Refining an antibody against a tetratricopeptide repeat protein

The target is a tetratricopeptide repeat protein from Bacteroidota: MKTYEEFLDTIKQSTPPKELSTHLLALWYDANNDWDKAHKYVDGPTDPTSHWIHAYLHRKEGDMANADYWYKRADKVRPDISLDEEWALIAKKLISLTR

The starting antibody Fv, numbered sequentially along each chain, is: VH: QVQLVQSGAEVKKPGASVKVSCKASGYNFVMFKIHWVRQAPGQGLEWVGWINPALNLTFYAQKFRGRVTMTRDTSISTAYMELSRLRSDDTAVYYCARDLPNNVQNDLAYWGRGTLVTVSS VL: QAVLTQPPSVSGAPGQRVTISCTGSSSNIGAGHEVHWYQQLPGTAPKLLIYGDDERPSGVPDRFSGSKSGTSASLAITGLQAEDEADYYCQSFENSTSEPVFGGGTQLTVL

The predicted pose of the binder on its target:
């Protein structure tokens, strides 16, 4: 996945591209109404990016206590930006890390 | 209990625009896409597009691109569909719908009652 | 032209079994995309009847069943009842457009 726009175009597909990382898979399933599957991708790993996505998912569902728990483990505080801005920020960071 | 409550019937002239609303209740509005589907009198179902309310991301059927805009207001759990440059063959009932949660896509389990849009001179 | 082809009408007597076909192509049903079925009573919104080829939502009787093979799907209704008189639509996903697509619809008459 080379650009954010290319990743966005995949959201309209019925299945995710096979080359997506687990982090991008979590964002893909979140964008396609499968919060449970998105959560499953980030509930086990211990890296800060998984914790950040995990926090975002709990903020989206309205569980602010659980969200703040995972933001802290990602070395962040819960942001004031909207859900779509945070999702895009995570996705753009992940894609920039691949080049 | 999931409910999708749509705005009332509209009568428009050719060339005008119409904006239909769909207020969601009984679930977390940002967790699910909202689809729009239309049905002309005596005809079948036709998919118009969807909006992802969390991401403000839209995807429109090719037939409607350039004429349809889907928006939402998450503070009042409401989705909107606006169709411009109306023609008489846009006369239809316009439904909003939401799918089931899970790994199955586009399984539209919850429907509004529909909004009749009549385009006549 | 509907991407998914259904017979315009079918009929059956009370207690009988009827089937409604949904014929697609290699770019939709044949690509492995799931098929959903909707029932629409006159003057009402569609109701999800079958999803994921063969799953029933809560509240749908087991006399409704779905199946899929190759590029086609089928809705079967056993023990036909007067209240089954409705329009039925199949739905799948079309690869060439990346769009959900509906069949043209089938009017079921119970005689």
């Amino acid at each position: 996945m080379k650009t954010y726009e290319e990743f966005l175009d995949t959201i309209k597909q019925s299945t995710p591209p096979k080359e997506l990382s687990t982090h991008l898979l979590a964002l893909w399933y979140d964008a396609n109404n499968d919060w449970d599957k998105a959560h499953k991708y980030v509930d086990g790993p211990t890296d800060p990016t998984s914790h950040w996505i995990h926090a975002y998912l709990h903020r989206k569902e309205g569980d602010m206590a659980n969200a703040d728990y995972w933001y802290k483990r990602a070395d962040k505080v819960r942001p004031d930006i909207s859900l779509d801005e945070e999702w895009a920020l995570i996705a753009k960071k992940l894609i920039s890390l691949t080049r | 209990q999931v409910q999708l409550v749509q705005s009332g019937a509209e009568v428009k002239k050719p060339g005008a625009s119409v904006k239909v609303s769909c207020k969601a209740s009984g679930y977390n509005f940002v967790m699910f896409k909202i689809h729009w589907v239309r049905q002309a009198p005596g005809q079948g179902l036709e998919w118009v597009g969807w909006i992802n309310p969390a991401l403000n991301l839209t995807f429109y059927a090719q037939k409607f691109r350039g004429r349809v805009t889907m928006t939402r207001d998450t503070s009042i759990s409401t989705a909107y569909m606006e169709l411009s440059r109306l023609r008489s063959d846009d006369t239809a009932v316009y439904y909003c719908a939401r799918d089931l949660p899970n790994n199955v896509q586009n399984d539209l389990a919850y429907w509004g009652r529909g909004t009749l849009v009549t385009v006549s001179s | 032209q509907a991407v998914l082809t259904q017979p315009p009408s079918v009929s059956g007597a009370p207690g009988q079994r009827v089937t409604i076909s949904c014929t697609g192509s290699s770019s939709n049903i044949g690509a492995g995309h799931e098929v959903h079925w909707y029932q629409q009573l006159p003057g009402t919104a569609p109701k999800l009847l079958i999803y994921g080829d063969d799953e029933r939502p809560s509240g749908v009787p087991d006399r409704f069943s779905g199946s899929k093979s190759g590029t086609s799907a089928s809705l079967a209704i056993t023990g036909l009842q007067a209240e089954d008189e409705a329009d039925y639509y199949c739905q799948s996903f079309e690869n060439s457009t990346s769009e959900p697509v509906f069949g043209g619809g089938t009017q079921l008459t119970v005689l």

Every structure and binding outcome here comes from computation rather than experiment.

What happens when the heavy chain changes M to A at position 31, K to R at 33, L to N at 55 and Q to N at 105? M31 rests on the target's W35, K60 and E61, and L55 on its A31, D84 and W87. K33 hydrogen-bonds to target N32 and N33, and Q105 to target N32. The result is a far poorer predicted binder that cannot be placed reliably on the target. No single mutation can take the blame.

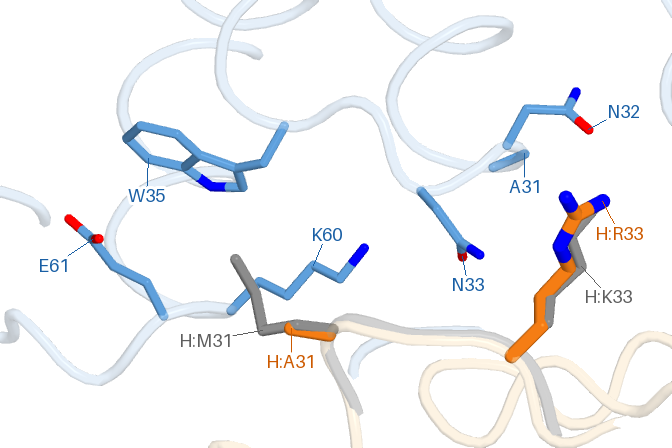
Heavy-chain K to R at 33 and M to A at 31 are overlaid on the earlier pose, with old side chains gray, new ones orange and target residues, including N32, N33 and W35, blue. Here and below, any dashes link polar atoms that lie close in one sampled model; some don't hold up in repeat predictions, and the text doesn't count them.

Does heavy-chain F to R at position 32 improve on a ring that leans against target N33? The modelled interaction stays about the same. Arginine keeps the contact and adds a hydrogen bond to that residue's backbone, but the starting design remains the incumbent, the best so far.

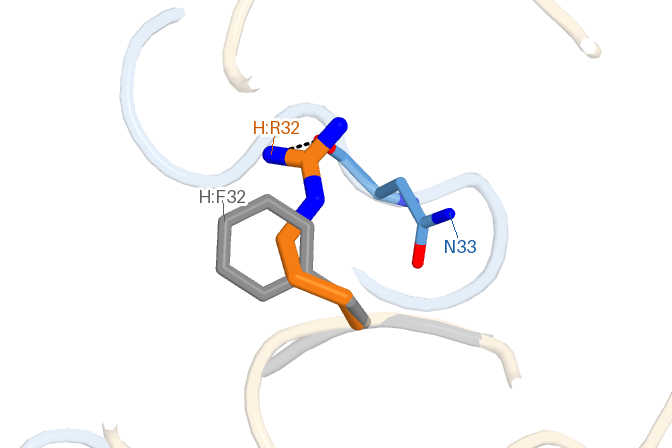
Heavy-chain F to R at 32, beside target N33.

Can heavy-chain M to N at position 31 preserve methionine's fit against target W35, K60 and E61? This variant is expected to be a much weaker binder, and its placement is uncertain. Short, polar asparagine probably cannot cover the tryptophan ring and neighboring carbon chains as methionine does.

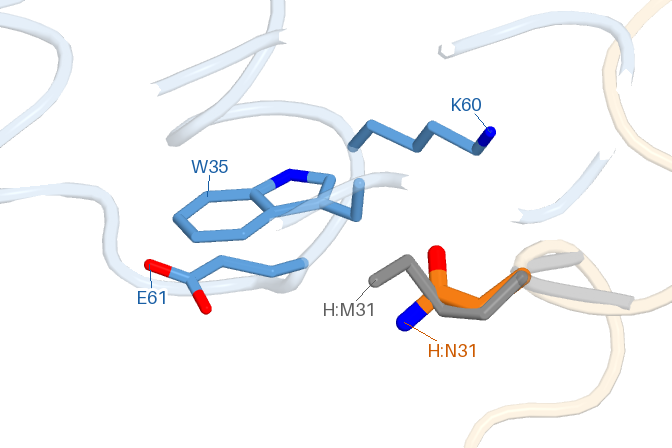
Heavy-chain M to N at 31, overlaid on the earlier pose near target W35, K60 and E61.

What about heavy-chain M to E at position 31, facing the same three residues? The modelled interaction gets far weaker, with no dependable arrangement. Glutamate could in principle pair with target K60, but burying a charge beside target W35 and E61 likely costs more.

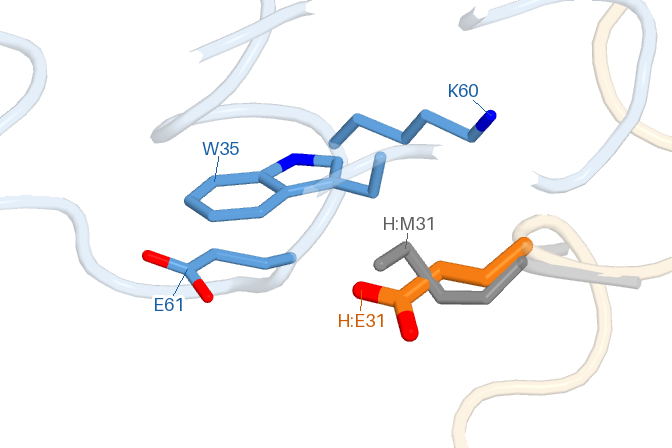
Heavy-chain M to E at 31, overlaid on the earlier pose near target W35, K60 and E61.

How does heavy-chain L to F at position 55 suit leucine's place among target A31, D84 and W87? It gives a far poorer predicted binder with no clear docking position. Both side chains are hydrophobic, so the ring's size or shape is the likely problem.

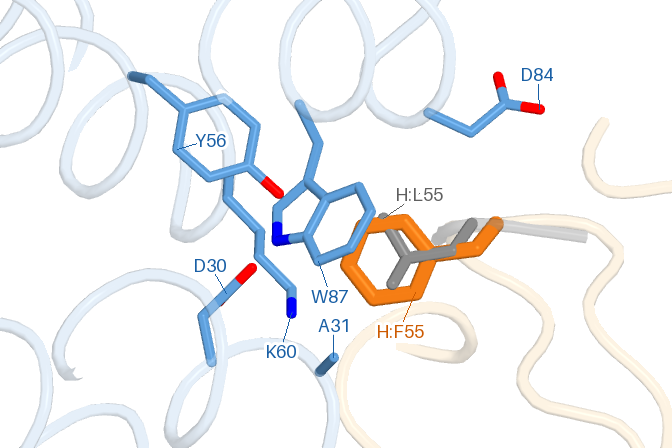
Heavy-chain L to F at 55, among target A31, Y56, D84 and W87.

What if heavy-chain N to Q at position 28, M to Y at 31 and F to Q at 32 join light-chain F to Y at 93? N28 hydrogen-bonds to the backbone of target K60 and E61, beside the patch under M31. F32 touches target N33, and F93 target Q13 and S14. Expected binding is much weaker, and the geometry is unresolved. Losing methionine could suffice, although this step does not isolate it.

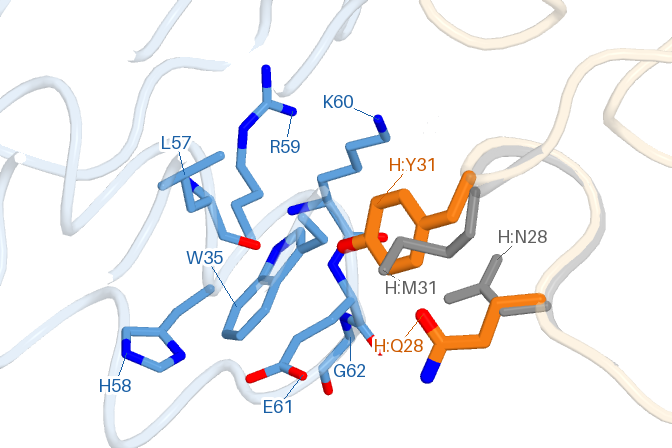
Heavy-chain M to Y at 31 and N to Q at 28, overlaid on the earlier pose near target W35, K60 and E61.

How does heavy-chain A to R at position 54 fare, where alanine touches target K60 and shares a backbone hydrogen bond with target D84? The modelled interaction becomes far weaker, and no trustworthy complex emerges. A long, positive side chain may crowd the site and repel the lysine.

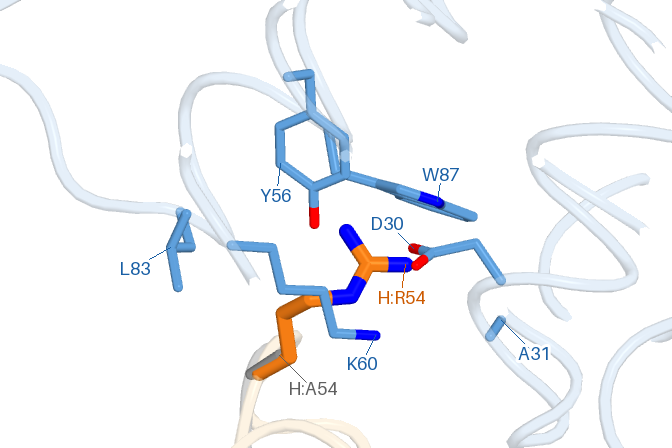
Heavy-chain A to R at 54, overlaid on the earlier pose near target D30, Y56 and K60.

What follows from heavy-chain N to S at position 103, whose backbone hydrogen-bonds to target D34? This is a better predicted binder and becomes the incumbent. Serine only grazes target N32 and N33, but neighboring heavy-chain N102 gains hydrogen bonds to the backbone of target N33, W35 and D36. The smaller residue may let the loop settle differently, outweighing lost contacts with target K12 and N32.

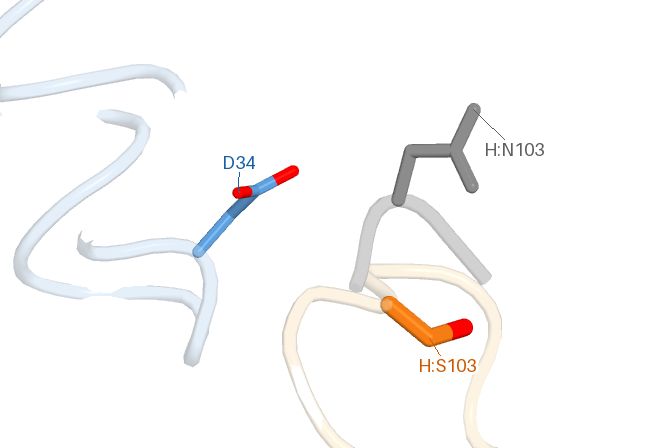
Heavy-chain N to S at 103, beside target D34.

With that serine only brushing target N32 and N33, does heavy-chain S to T at position 103 add anything? Predicted binding is essentially unchanged, so serine stays. Threonine's backbone hydrogen-bonds to target N33, while heavy-chain K33 loses its bonds to target N32 and N33, possibly an even trade.

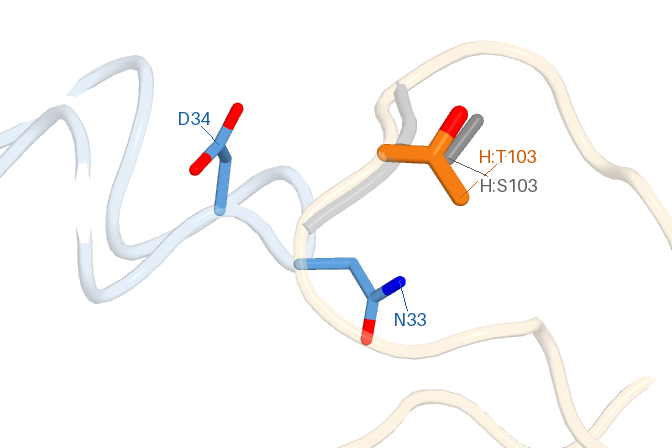
Heavy-chain S to T at 103, beside target N33 and D34.

How does the new incumbent take heavy-chain L to F at position 55, where leucine still meets target A31, D84 and W87? Again the variant is a far poorer predicted binder without a reliable placement. The change at position 103 apparently does nothing to accommodate the ring.

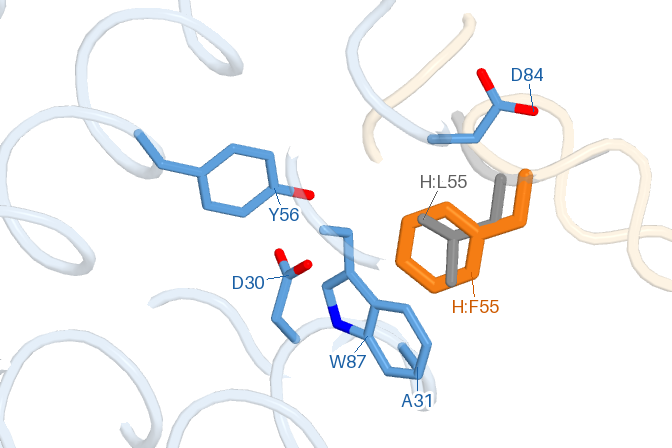
Heavy-chain L to F at 55, with target A31, D84 and W87.

What comes of pairing heavy-chain F to H at position 32 with light-chain H to E at 33? The phenylalanine lies against target N33, and the light-chain histidine hydrogen-bonds to target S14. The modelled interaction gets stronger, and both mutations are kept. The new histidine hardly reaches target N33, glutamate retains the bond to S14, and heavy-chain W50 and light-chain S98 regain contact with target K12. Glutamate may be a better partner for the serine, but neither mutation is tested alone.

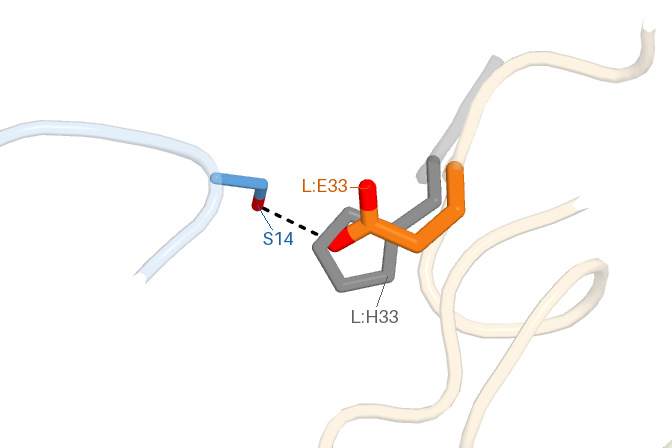
Light-chain H to E at 33, beside target S14.

What happens with heavy-chain H to A at position 32, L to F at 55 and N to Y at 102, plus light-chain F to Y at 93? H32 skims target N33, L55 sits against target A31, D84 and W87, N102 hydrogen-bonds to target W35 and D36, and F93 covers target Q13 and S14. This is expected to be a much weaker binder, with no settled orientation. Phenylalanine at 55 is already suspect, and removing the asparagine may add to the damage.

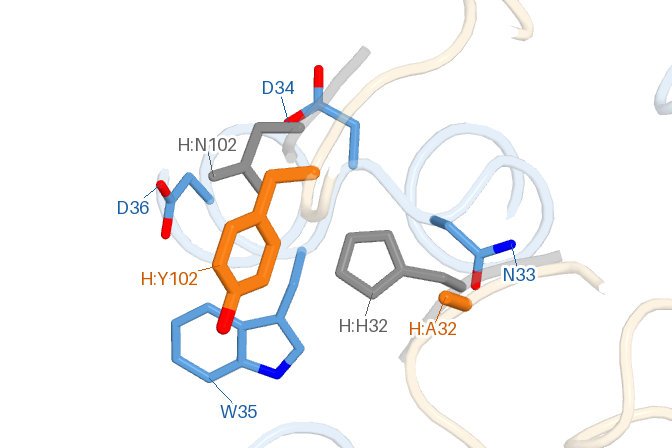
Heavy-chain N to Y at 102 and H to A at 32, near target N33 through D36.

Does heavy-chain L to V at position 55 fit the same spot on target A31, D84 and W87? The modelled interaction gets much weaker. Of those three, valine reaches only W87. Since both larger and smaller replacements fare badly, leucine's particular length and shape seem to matter.

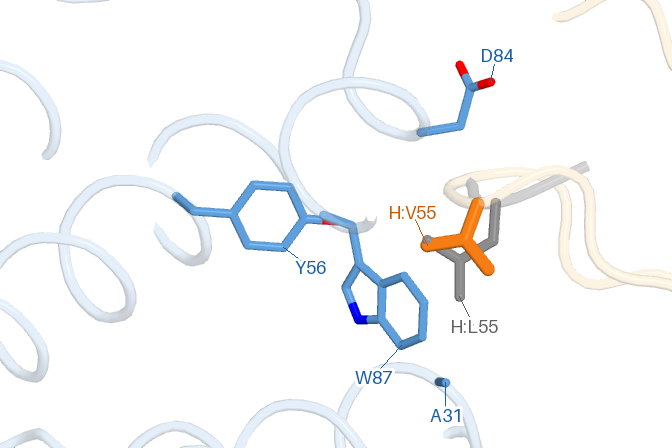
Heavy-chain L to V at 55, among target A31, Y56, D84 and W87.

What is the effect of heavy-chain K to L at position 33, F to G at 59 and D to N at 99, with light-chain F to I at 93? K33 hydrogen-bonds to target N32 and N33, D99 bonds to target N33, F59 touches target K12, and F93 touches target Q13 and S14. Expected binding holds about level, and the incumbent stays. Leucine and asparagine meet target N33 without hydrogen bonds, glycine makes no lasting contact, and isoleucine keeps only target S14. New bonds to target N33 from heavy-chain H32, L100 and S103 may compensate.

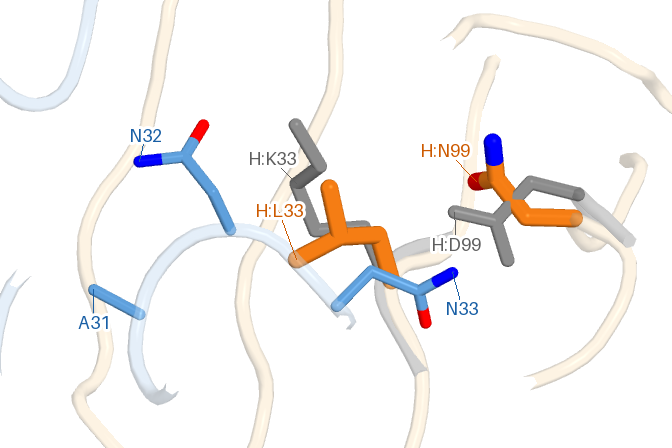
Heavy-chain K to L at 33 and D to N at 99, near target A31, N32 and N33.

How about heavy-chain N to S at position 52 and F to I at 59? N52 hydrogen-bonds to the backbone of target A31, and F59 rests on target K12. The pair makes a poorer predicted binder. Isoleucine still touches K12, whereas serine scarcely reaches A31, making the lost hydrogen bond a plausible but unproven cause.

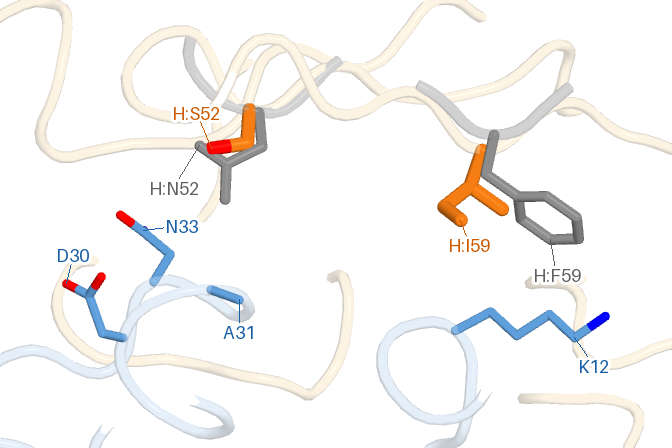
Heavy-chain N to S at 52 and F to I at 59, near target K12 and A31.

What do heavy-chain H to N at position 32 and A to D at 54 bring? H32 lightly touches target N33, and A54 shares a backbone hydrogen bond with target D84. The variant is expected to be a far weaker binder. Asparagine's contact is just as faint, while aspartate forms a salt bridge with target K60 and a hydrogen bond to target Y56, but lies close to target D30. Repulsion and the cost of fitting a larger, charged group here may outweigh those bonds.

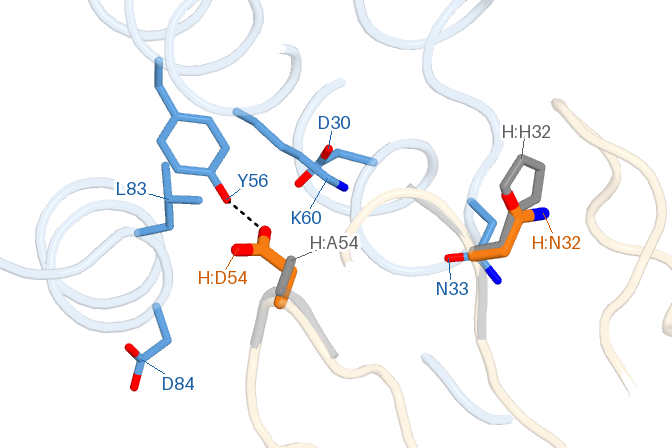
Heavy-chain A to D at 54 and H to N at 32, near target D30, N33, Y56 and K60.

Where do heavy-chain D to N at position 99 and N to P at 106 lead, alongside light-chain F to H at 93 and S to G at 98? D99 hydrogen-bonds to target N33, N106 has no consistent target partner, F93 covers target Q13 and S14, and S98 touches target K12. The modelled interaction gets stronger, and this becomes the incumbent. Histidine keeps the ring's contacts and adds a hydrogen bond to the backbone of target K12, which glycine only brushes. Asparagine touches target N33 without bonding, while heavy-chain H32, L100 and S103 gain hydrogen bonds to it. Proline stays off the target but may stiffen the loop. The credit cannot be divided among the four.

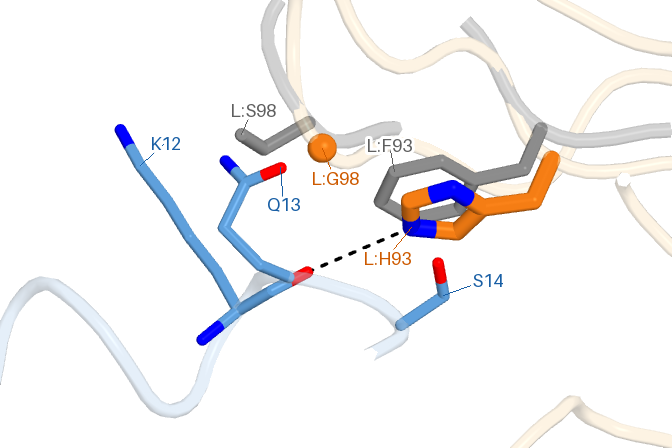
Light-chain F to H at 93 and S to G at 98, near target K12, Q13 and S14.

That design is the best overall, and a far better predicted binder than the start: VH: QVQLVQSGAEVKKPGASVKVSCKASGYNFVMHKIHWVRQAPGQGLEWVGWINPALNLTFYAQKFRGRVTMTRDTSISTAYMELSRLRSDDTAVYYCARNLPNSVQPDLAYWGRGTLVTVSS VL: QAVLTQPPSVSGAPGQRVTISCTGSSSNIGAGEEVHWYQQLPGTAPKLLIYGDDERPSGVPDRFSGSKSGTSASLAITGLQAEDEADYYCQSHENSTGEPVFGGGTQLTVL

It carries heavy-chain H32, N99, S103 and P106, and light-chain E33, H93 and G98.

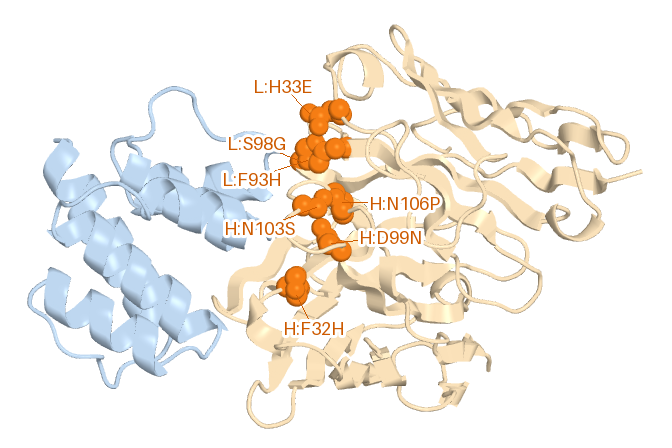
The whole final complex, with the target pale blue, the binder pale orange and side chains that differ from the start as orange spheres.

Against this target, the predictions favor two closely fitted hydrophobic side chains on the heavy chain: methionine at 31 against target W35, K60 and E61, and leucine at 55 against target A31 and W87. Nearby, they favor a small alanine at heavy-chain 54 and, less certainly, an asparagine at 52 that reaches the target backbone.

They also favor a small polar residue at heavy-chain 103, with N102 and the loop backbone hydrogen-bonding along target N33 to D36. Light-chain E33 and H93 supply polar partners for target S14 and K12, though each arrives with other mutations. Heavy-chain 32 is comparatively tolerant. The changes to avoid are polar replacements at heavy-chain 31, larger or smaller residues at 55, and charge of either sign at 54, even when it offers a salt bridge.